User: The target is a glutaredoxin family protein: MEKKHVDGEDRGDILIYALSTCGWCRKTKNHLKELGIAFDYIDVDLLQGEESEEVMRTVRRFNEKGSFPTIVINGKHCVVGYDIDKVREILENEPK

The starting antibody Fv, numbered sequentially along each chain, is: VH: QITLKESGPTLVKPTQTLTLTCTVSGFSLTDYSVHWIRQPPGKALEWLGVIYSSGNTFYNAAFMSRLTITKDNSKNQVVLTMNNMDPVDTATYYCARSNPFLDAFDYWGQGTLVTVSS VL: DIQMTQSPSSLSASVGDRVTITCKASQDISFLLAWYQQKPGKAPKLLIYDASNRATGVPDRFSGSGYGTDFTFTISSLQPEDIATYFCQQYLELPNTFGQGTKLEIK

This is the structural model for those sequences.
């Protein structure tokens, strides 16, 4: 699995499932970079074969629509779409 | 009123280090990113790098071995340092701001022409 | 890096004309494109962001459209003060890259 990491303040386990050409995914990544918050992401459209299918099954377990971005925090909270306020709220209420 | 202003030397000799300061007013460097962009005479604009509100930086790979961007939030200053200047680096240098909601550059400095010549 | 190709490189039009400038990206950039106006000796001014949104204080005669790779900038009725160079910028990925510009003159 090809997770990419963006350095920043460790506020929790933030994993963004994204598409590499998705405008809202880019805005989400850029907003976290601007805030200096560390996160990982997977550009699902760049995965191949069985790995791609497995990752999409994981995405749909958190987000039934399978839309992007899908943000998973601490392995259990899900934010769908560009909604940094919701991400920050979850991180504040469930510090690592 | 939101302003950005570039200051520094206008003439630099080859191999010397360029240092430019962007002084900002009307907004906080803790809320906005500042980017450096240059325009060689008669050519398209080139993006050089960014310093984010967090203080993290990202540089264009074409320049990253000789480029450093720093800031002092309390002085409202962002500083570009570019080593080993060459005549091809002759350009107008701009600083510009962005924020995470807009991503485009909504305010620019007026620019400063830097000539690299013996 | 994403290449931005702008057409035309220069354009001459009369006051009141509709002016159209295009920008083409070498790969899909979604809606992450801006248009700027730059008058001689002046800083660039943001006109359009996210392909179609006018920046604050920008007159209604300026508009943008497009998604993916093909983008259009339009001045619906050219005014004398619109003499400038216009250029696009993508911001899907870093480094941000710019079109080479379209120099607009009044006949």

Expert: All structures and binding effects here are computed estimates that only experiments could confirm.

User: Is the mutant with heavy S53→R and heavy N56→S predicted to be the better binder?

Expert: No, it is predicted to be worse, so the start remains the baseline. Heavy S53 hydrogen-bonds to both the side chain and backbone of target E34, while heavy N56 only grazes target D7 and G36. The mutant cannot be placed reliably on the target, and neither substitution can be singled out.

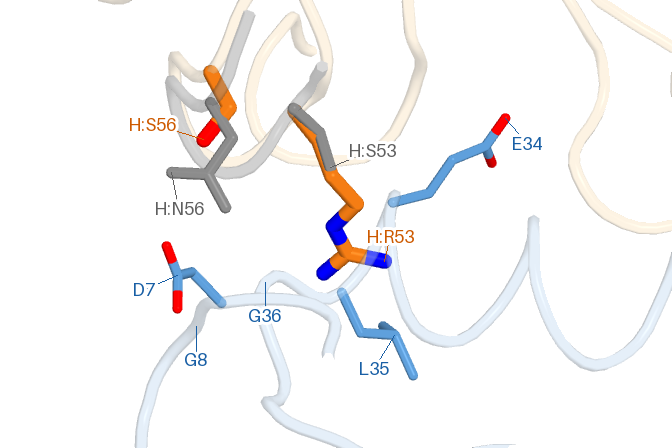
Heavy S53→R and N56→S near target D7, E34 and G36, with old side chains gray, new ones orange and target residues blue. The close-ups each come from a single predicted structure, whose polar contacts are dashed; a bond that most other predictions lack is treated as absent in the text.

User: Tell me whether heavy Y52→L with heavy S54→R affects binding.

Expert: It seems to: predicted binding weakens sharply. In the baseline, the heavy Y52 ring lies against target K33 and E34, and heavy S54 shares a backbone hydrogen bond with that glutamate. Losing the ring or crowding the loop with arginine could be responsible, but there is no dependable model of the mutant complex to check.

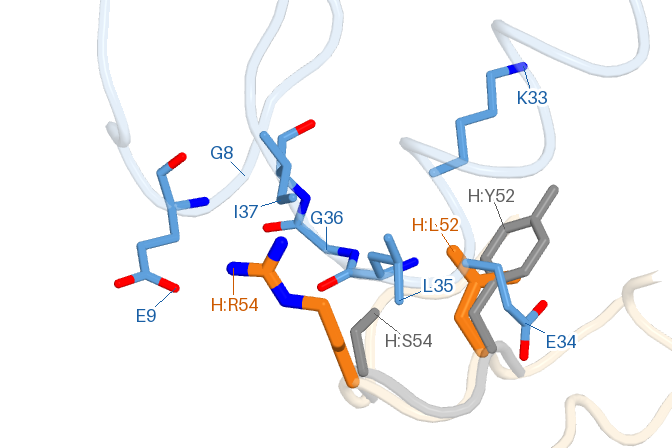
Heavy Y52→L and S54→R, laid onto the baseline's pose, near target K33, E34 and G36.

User: Do light D28→N and light F31→M make this binder stickier?

Expert: No, it is predicted to be far less sticky. Light D28 rests against target T21, and light F31 covers target G23, W24 and K27. Flexible methionine may replace a flat ring poorly on that helical surface, though the substitutions come together and the mutant's position is uncertain.

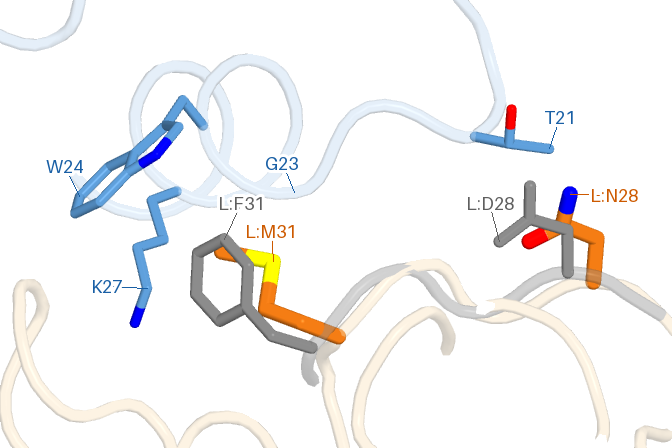
Light D28→N and F31→M beside target T21, G23, W24 and K27.

User: How does heavy S53→V stack up against the baseline?

Expert: It comes out ahead in predicted binding and becomes the baseline. This CDR-H2 position gives up serine's hydrogen bonds to target E34, and valine settles against target L35. Heavy F58 also gains contact with target K33, and heavy S54 adds a hydrogen bond to the backbone of target E34. A small nonpolar side chain apparently suits this spot, even though heavy D103 now sits near the like-charged target E34.

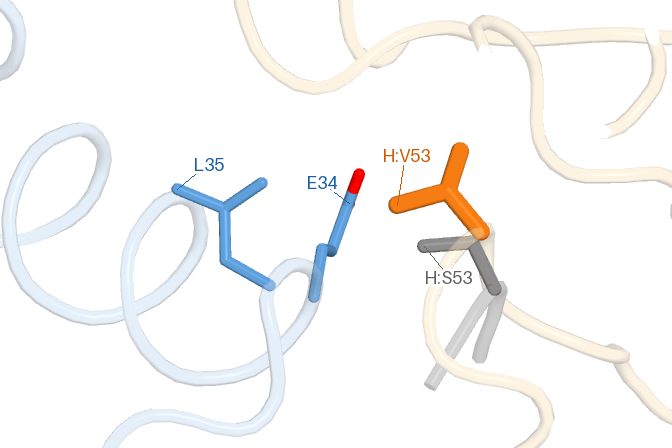
Heavy S53→V beside target E34 and L35.

User: Should I worry about heavy F101→Q with light S30→Y, or welcome them?

Expert: Worry, as binding is predicted to worsen greatly. Heavy F101 leans on target H31 and Y82 while its backbone bonds to target K27, and light S30 hydrogen-bonds to the backbone of target G23. Glutamine removes an aromatic surface and tyrosine adds bulk. Either might hurt, but no reliable binding arrangement emerges to show how.

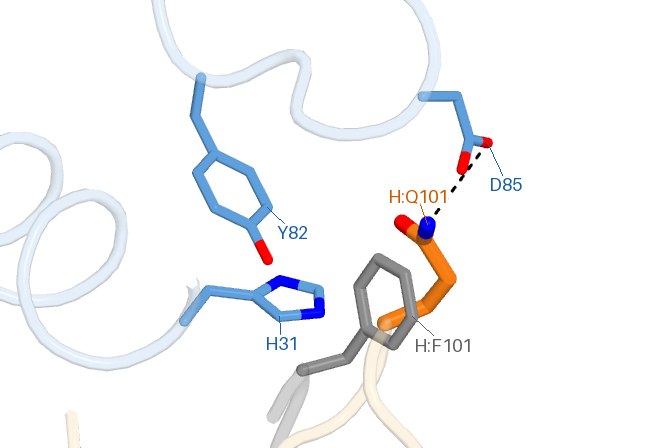
Heavy F101→Q near target H31, Y82 and D85.

User: Verdict on heavy P100→H with light F31→L?

Expert: Strongly detrimental, by prediction. Heavy P100 sits against target H31, with a backbone hydrogen bond to target Y82, and its rigidity may help shape CDR-H3. The light substitution removes the ring over target G23, W24 and K27. The new contacts are uncertain, and the two effects cannot be separated.

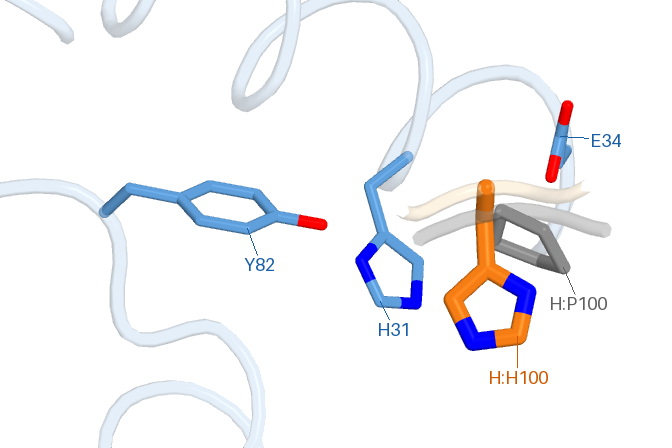
Heavy P100→H near target H31, E34 and Y82.

User: Is the mutant with heavy F58→D and heavy S98→L predicted to bind better?

Expert: Yes, predicted better, and both substitutions carry forward. Heavy D58 forms a salt bridge with target K33, where phenylalanine only offered packing. Heavy L98 reaches target E34, whereas serine had no consistent partner. Either gain may outweigh the hydrogen bonds lost between heavy S54 and target E34 and between heavy P100 and target Y82.

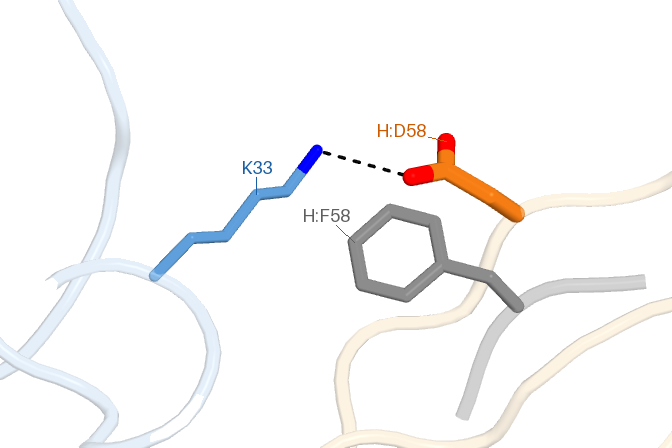
Heavy F58→D beside target K33.

User: Tell me whether light F31→V affects binding.

Expert: It appears to: modelled binding weakens greatly. With no trustworthy placement of the mutant, the explanation is an inference: short, branched valine probably cannot span target G23, W24 and K27 as phenylalanine does. This time the loss traces to light position 31 alone.

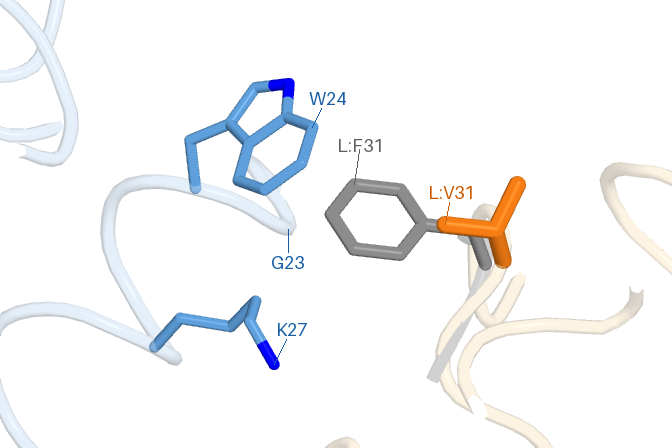
Light F31→V beside target G23, W24 and K27.

User: Does heavy Y52→S make the binder stickier?

Expert: No, it is expected to be less sticky. Tyrosine lies along target K33 and E34, but serine makes no lasting contact, presumably because it is too short. Light L92 also loses its packing against target R26.

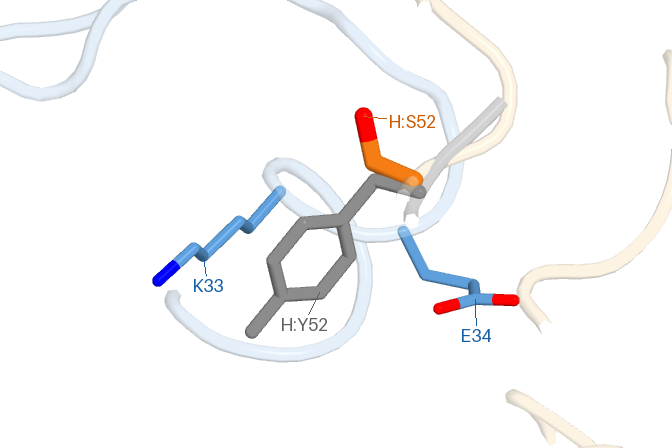
Heavy Y52→S beside target K33 and E34.

User: How does heavy D103→G compare with the baseline?

Expert: It is predicted to be ahead, and becomes the new baseline. Aspartate's hydrogen bond to target N30 disappears, and glycine only brushes target K27. That lysine gains a hydrogen bond from the heavy F101 backbone but loses contact with light L32. Removing the side chain may let CDR-H3 settle more comfortably against the helix.

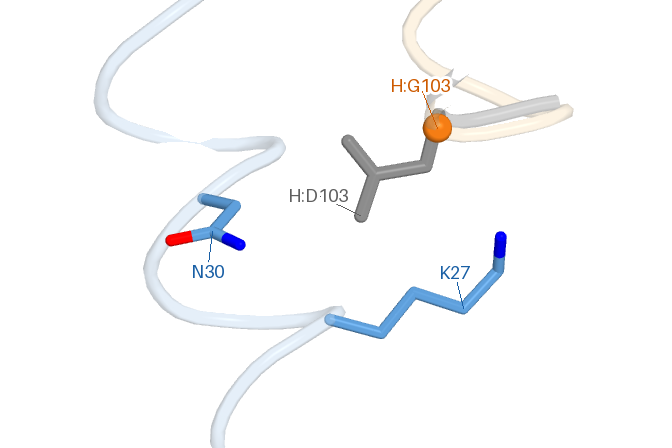
Heavy D103→G beside target K27 and N30.

User: Are heavy L98→I and light F31→Y cause for concern or for optimism?

Expert: Concern, since predicted binding is far worse. Heavy I98 still touches target E34, and light Y31 keeps the packing against target G23 and W24 while adding a hydrogen bond to the latter. Heavy H35 even gains a hydrogen bond to target E34. These contacts do not explain the drop.

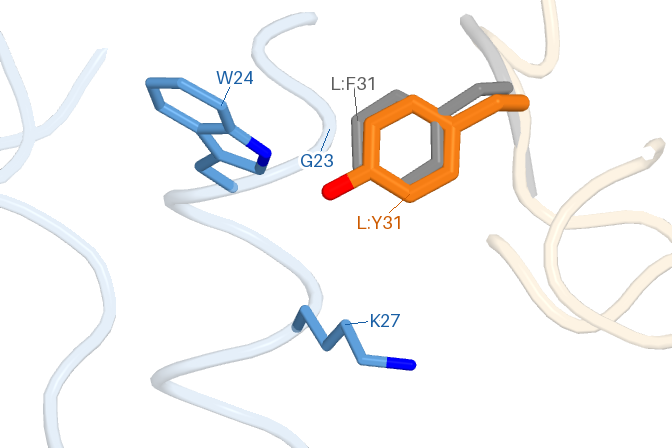
Light F31→Y in the double mutant, beside target G23, W24 and K27.

User: Verdict on light F31→Y alone?

Expert: Strongly detrimental to computed binding, so it could account for the previous result. The ring still meets target G23 and W24, and tyrosine hydrogen-bonds to that tryptophan's backbone, but heavy L102 loses its backbone bond to target K27. The site may accommodate an extra hydroxyl poorly, even with a bonding partner available.

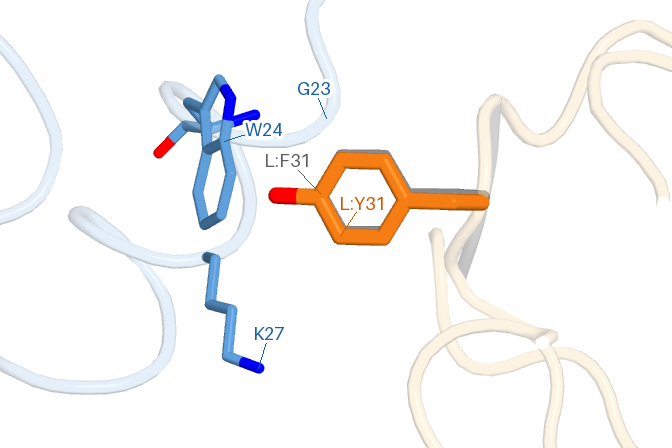
Light F31→Y alone, beside target G23, W24 and K27.

User: Is the mutant with heavy Y52→E and light F31→E predicted to be the better binder?

Expert: No, predicted far worse, and it docks differently. Heavy E52 leaves target K33 and E34 and lands against the like-charged target D45. Light E31 leaves target G23 and W24 to hydrogen-bond with target N30. Replacing both rings with charges probably removes packing that holds the original orientation.

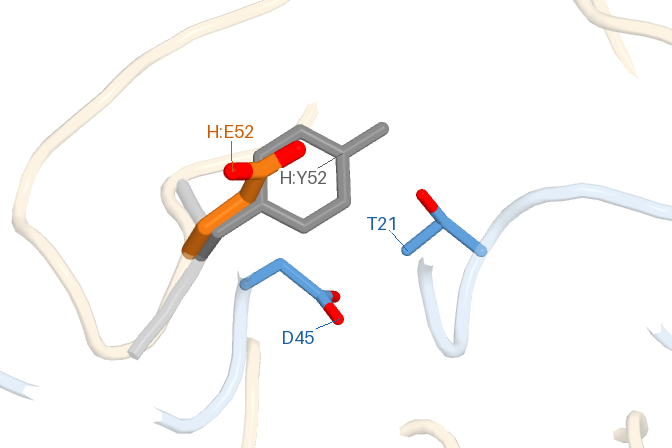
Heavy Y52→E near target T21 and D45, with the baseline binder laid onto the new pose.

User: Tell me whether heavy S54→G with light N96→R affects binding.

Expert: It seems to: predicted binding improves, and both join the baseline. Light N96 has no regular partner, whereas arginine reaches from CDR-L3 to form a salt bridge with target E34. That glutamate also gains a hydrogen bond from heavy H35 and loses contact with heavy P100. Heavy position 54 just skims target G36 either way. The salt bridge is a plausible cause, but neither substitution is tested alone.

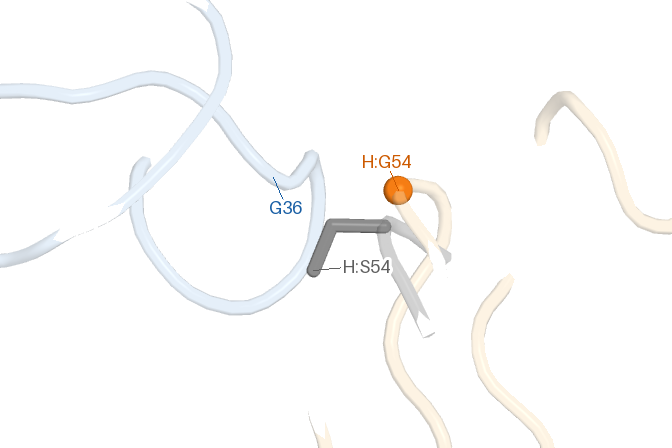
Heavy S54→G beside target G36.

User: Does heavy G103→N make the binder stickier?

Expert: No, it is modelled as less sticky, so glycine stays. Asparagine makes only glancing contact with target K27 and N30. Light L32 gains contact with target G23, but heavy L102 loses its backbone hydrogen bond to target K27. Since both asparagine and aspartate trail glycine, space or backbone flexibility probably matters beyond charge alone.

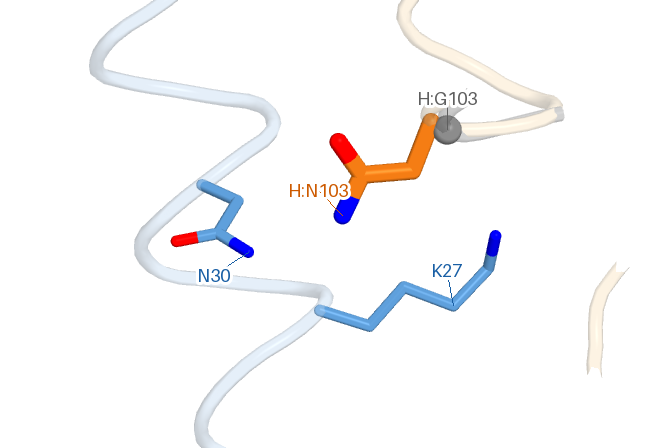
Heavy G103→N beside target K27 and N30.

User: Which design is best overall?

Expert: The one with heavy S53→V, S54→G, F58→D, S98→L and D103→G plus light N96→R. It is predicted to bind far better than the start, with a confidently modelled interface.

Its sequence is: VH: QITLKESGPTLVKPTQTLTLTCTVSGFSLTDYSVHWIRQPPGKALEWLGVIYVGGNTDYNAAFMSRLTITKDNSKNQVVLTMNNMDPVDTATYYCARLNPFLGAFDYWGQGTLVTVSS VL: DIQMTQSPSSLSASVGDRVTITCKASQDISFLLAWYQQKPGKAPKLLIYDASNRATGVPDRFSGSGYGTDFTFTISSLQPEDIATYFCQQYLELPRTFGQGTKLEIK

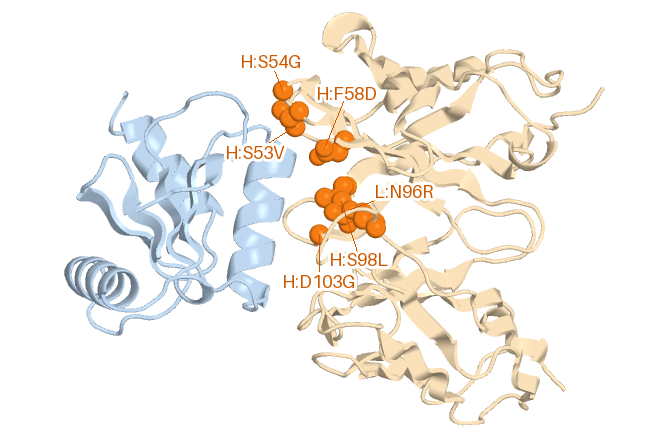
The final complex, with the target pale blue, the binder pale orange and side chains that differ from the start as orange spheres.

User: What does this target want from a binder?

Expert: The predictions favor aromatic rings on its helical surface: light F31 over target G23, W24 and K27, and heavy Y52 along target K33 and E34. They also favor complementary charges, with light D50 at target K27, heavy D58 at target K33 and light R96 at target E34. Nonpolar heavy V53 and L98 add packing against target L35 and E34, respectively.

In CDR-H3, the favored design keeps heavy P100 and F101 against target H31, backbone hydrogen bonds to target K27, and glycine at heavy 103. Heavy D58, L98, P100 and F101 and light R96 are tested only in paired substitutions, and light D50 is never varied, so their individual worth is less certain.

The predictions argue against shrinking heavy Y52, putting aspartate or asparagine at heavy 103 and, above all, replacing light F31, even with tyrosine.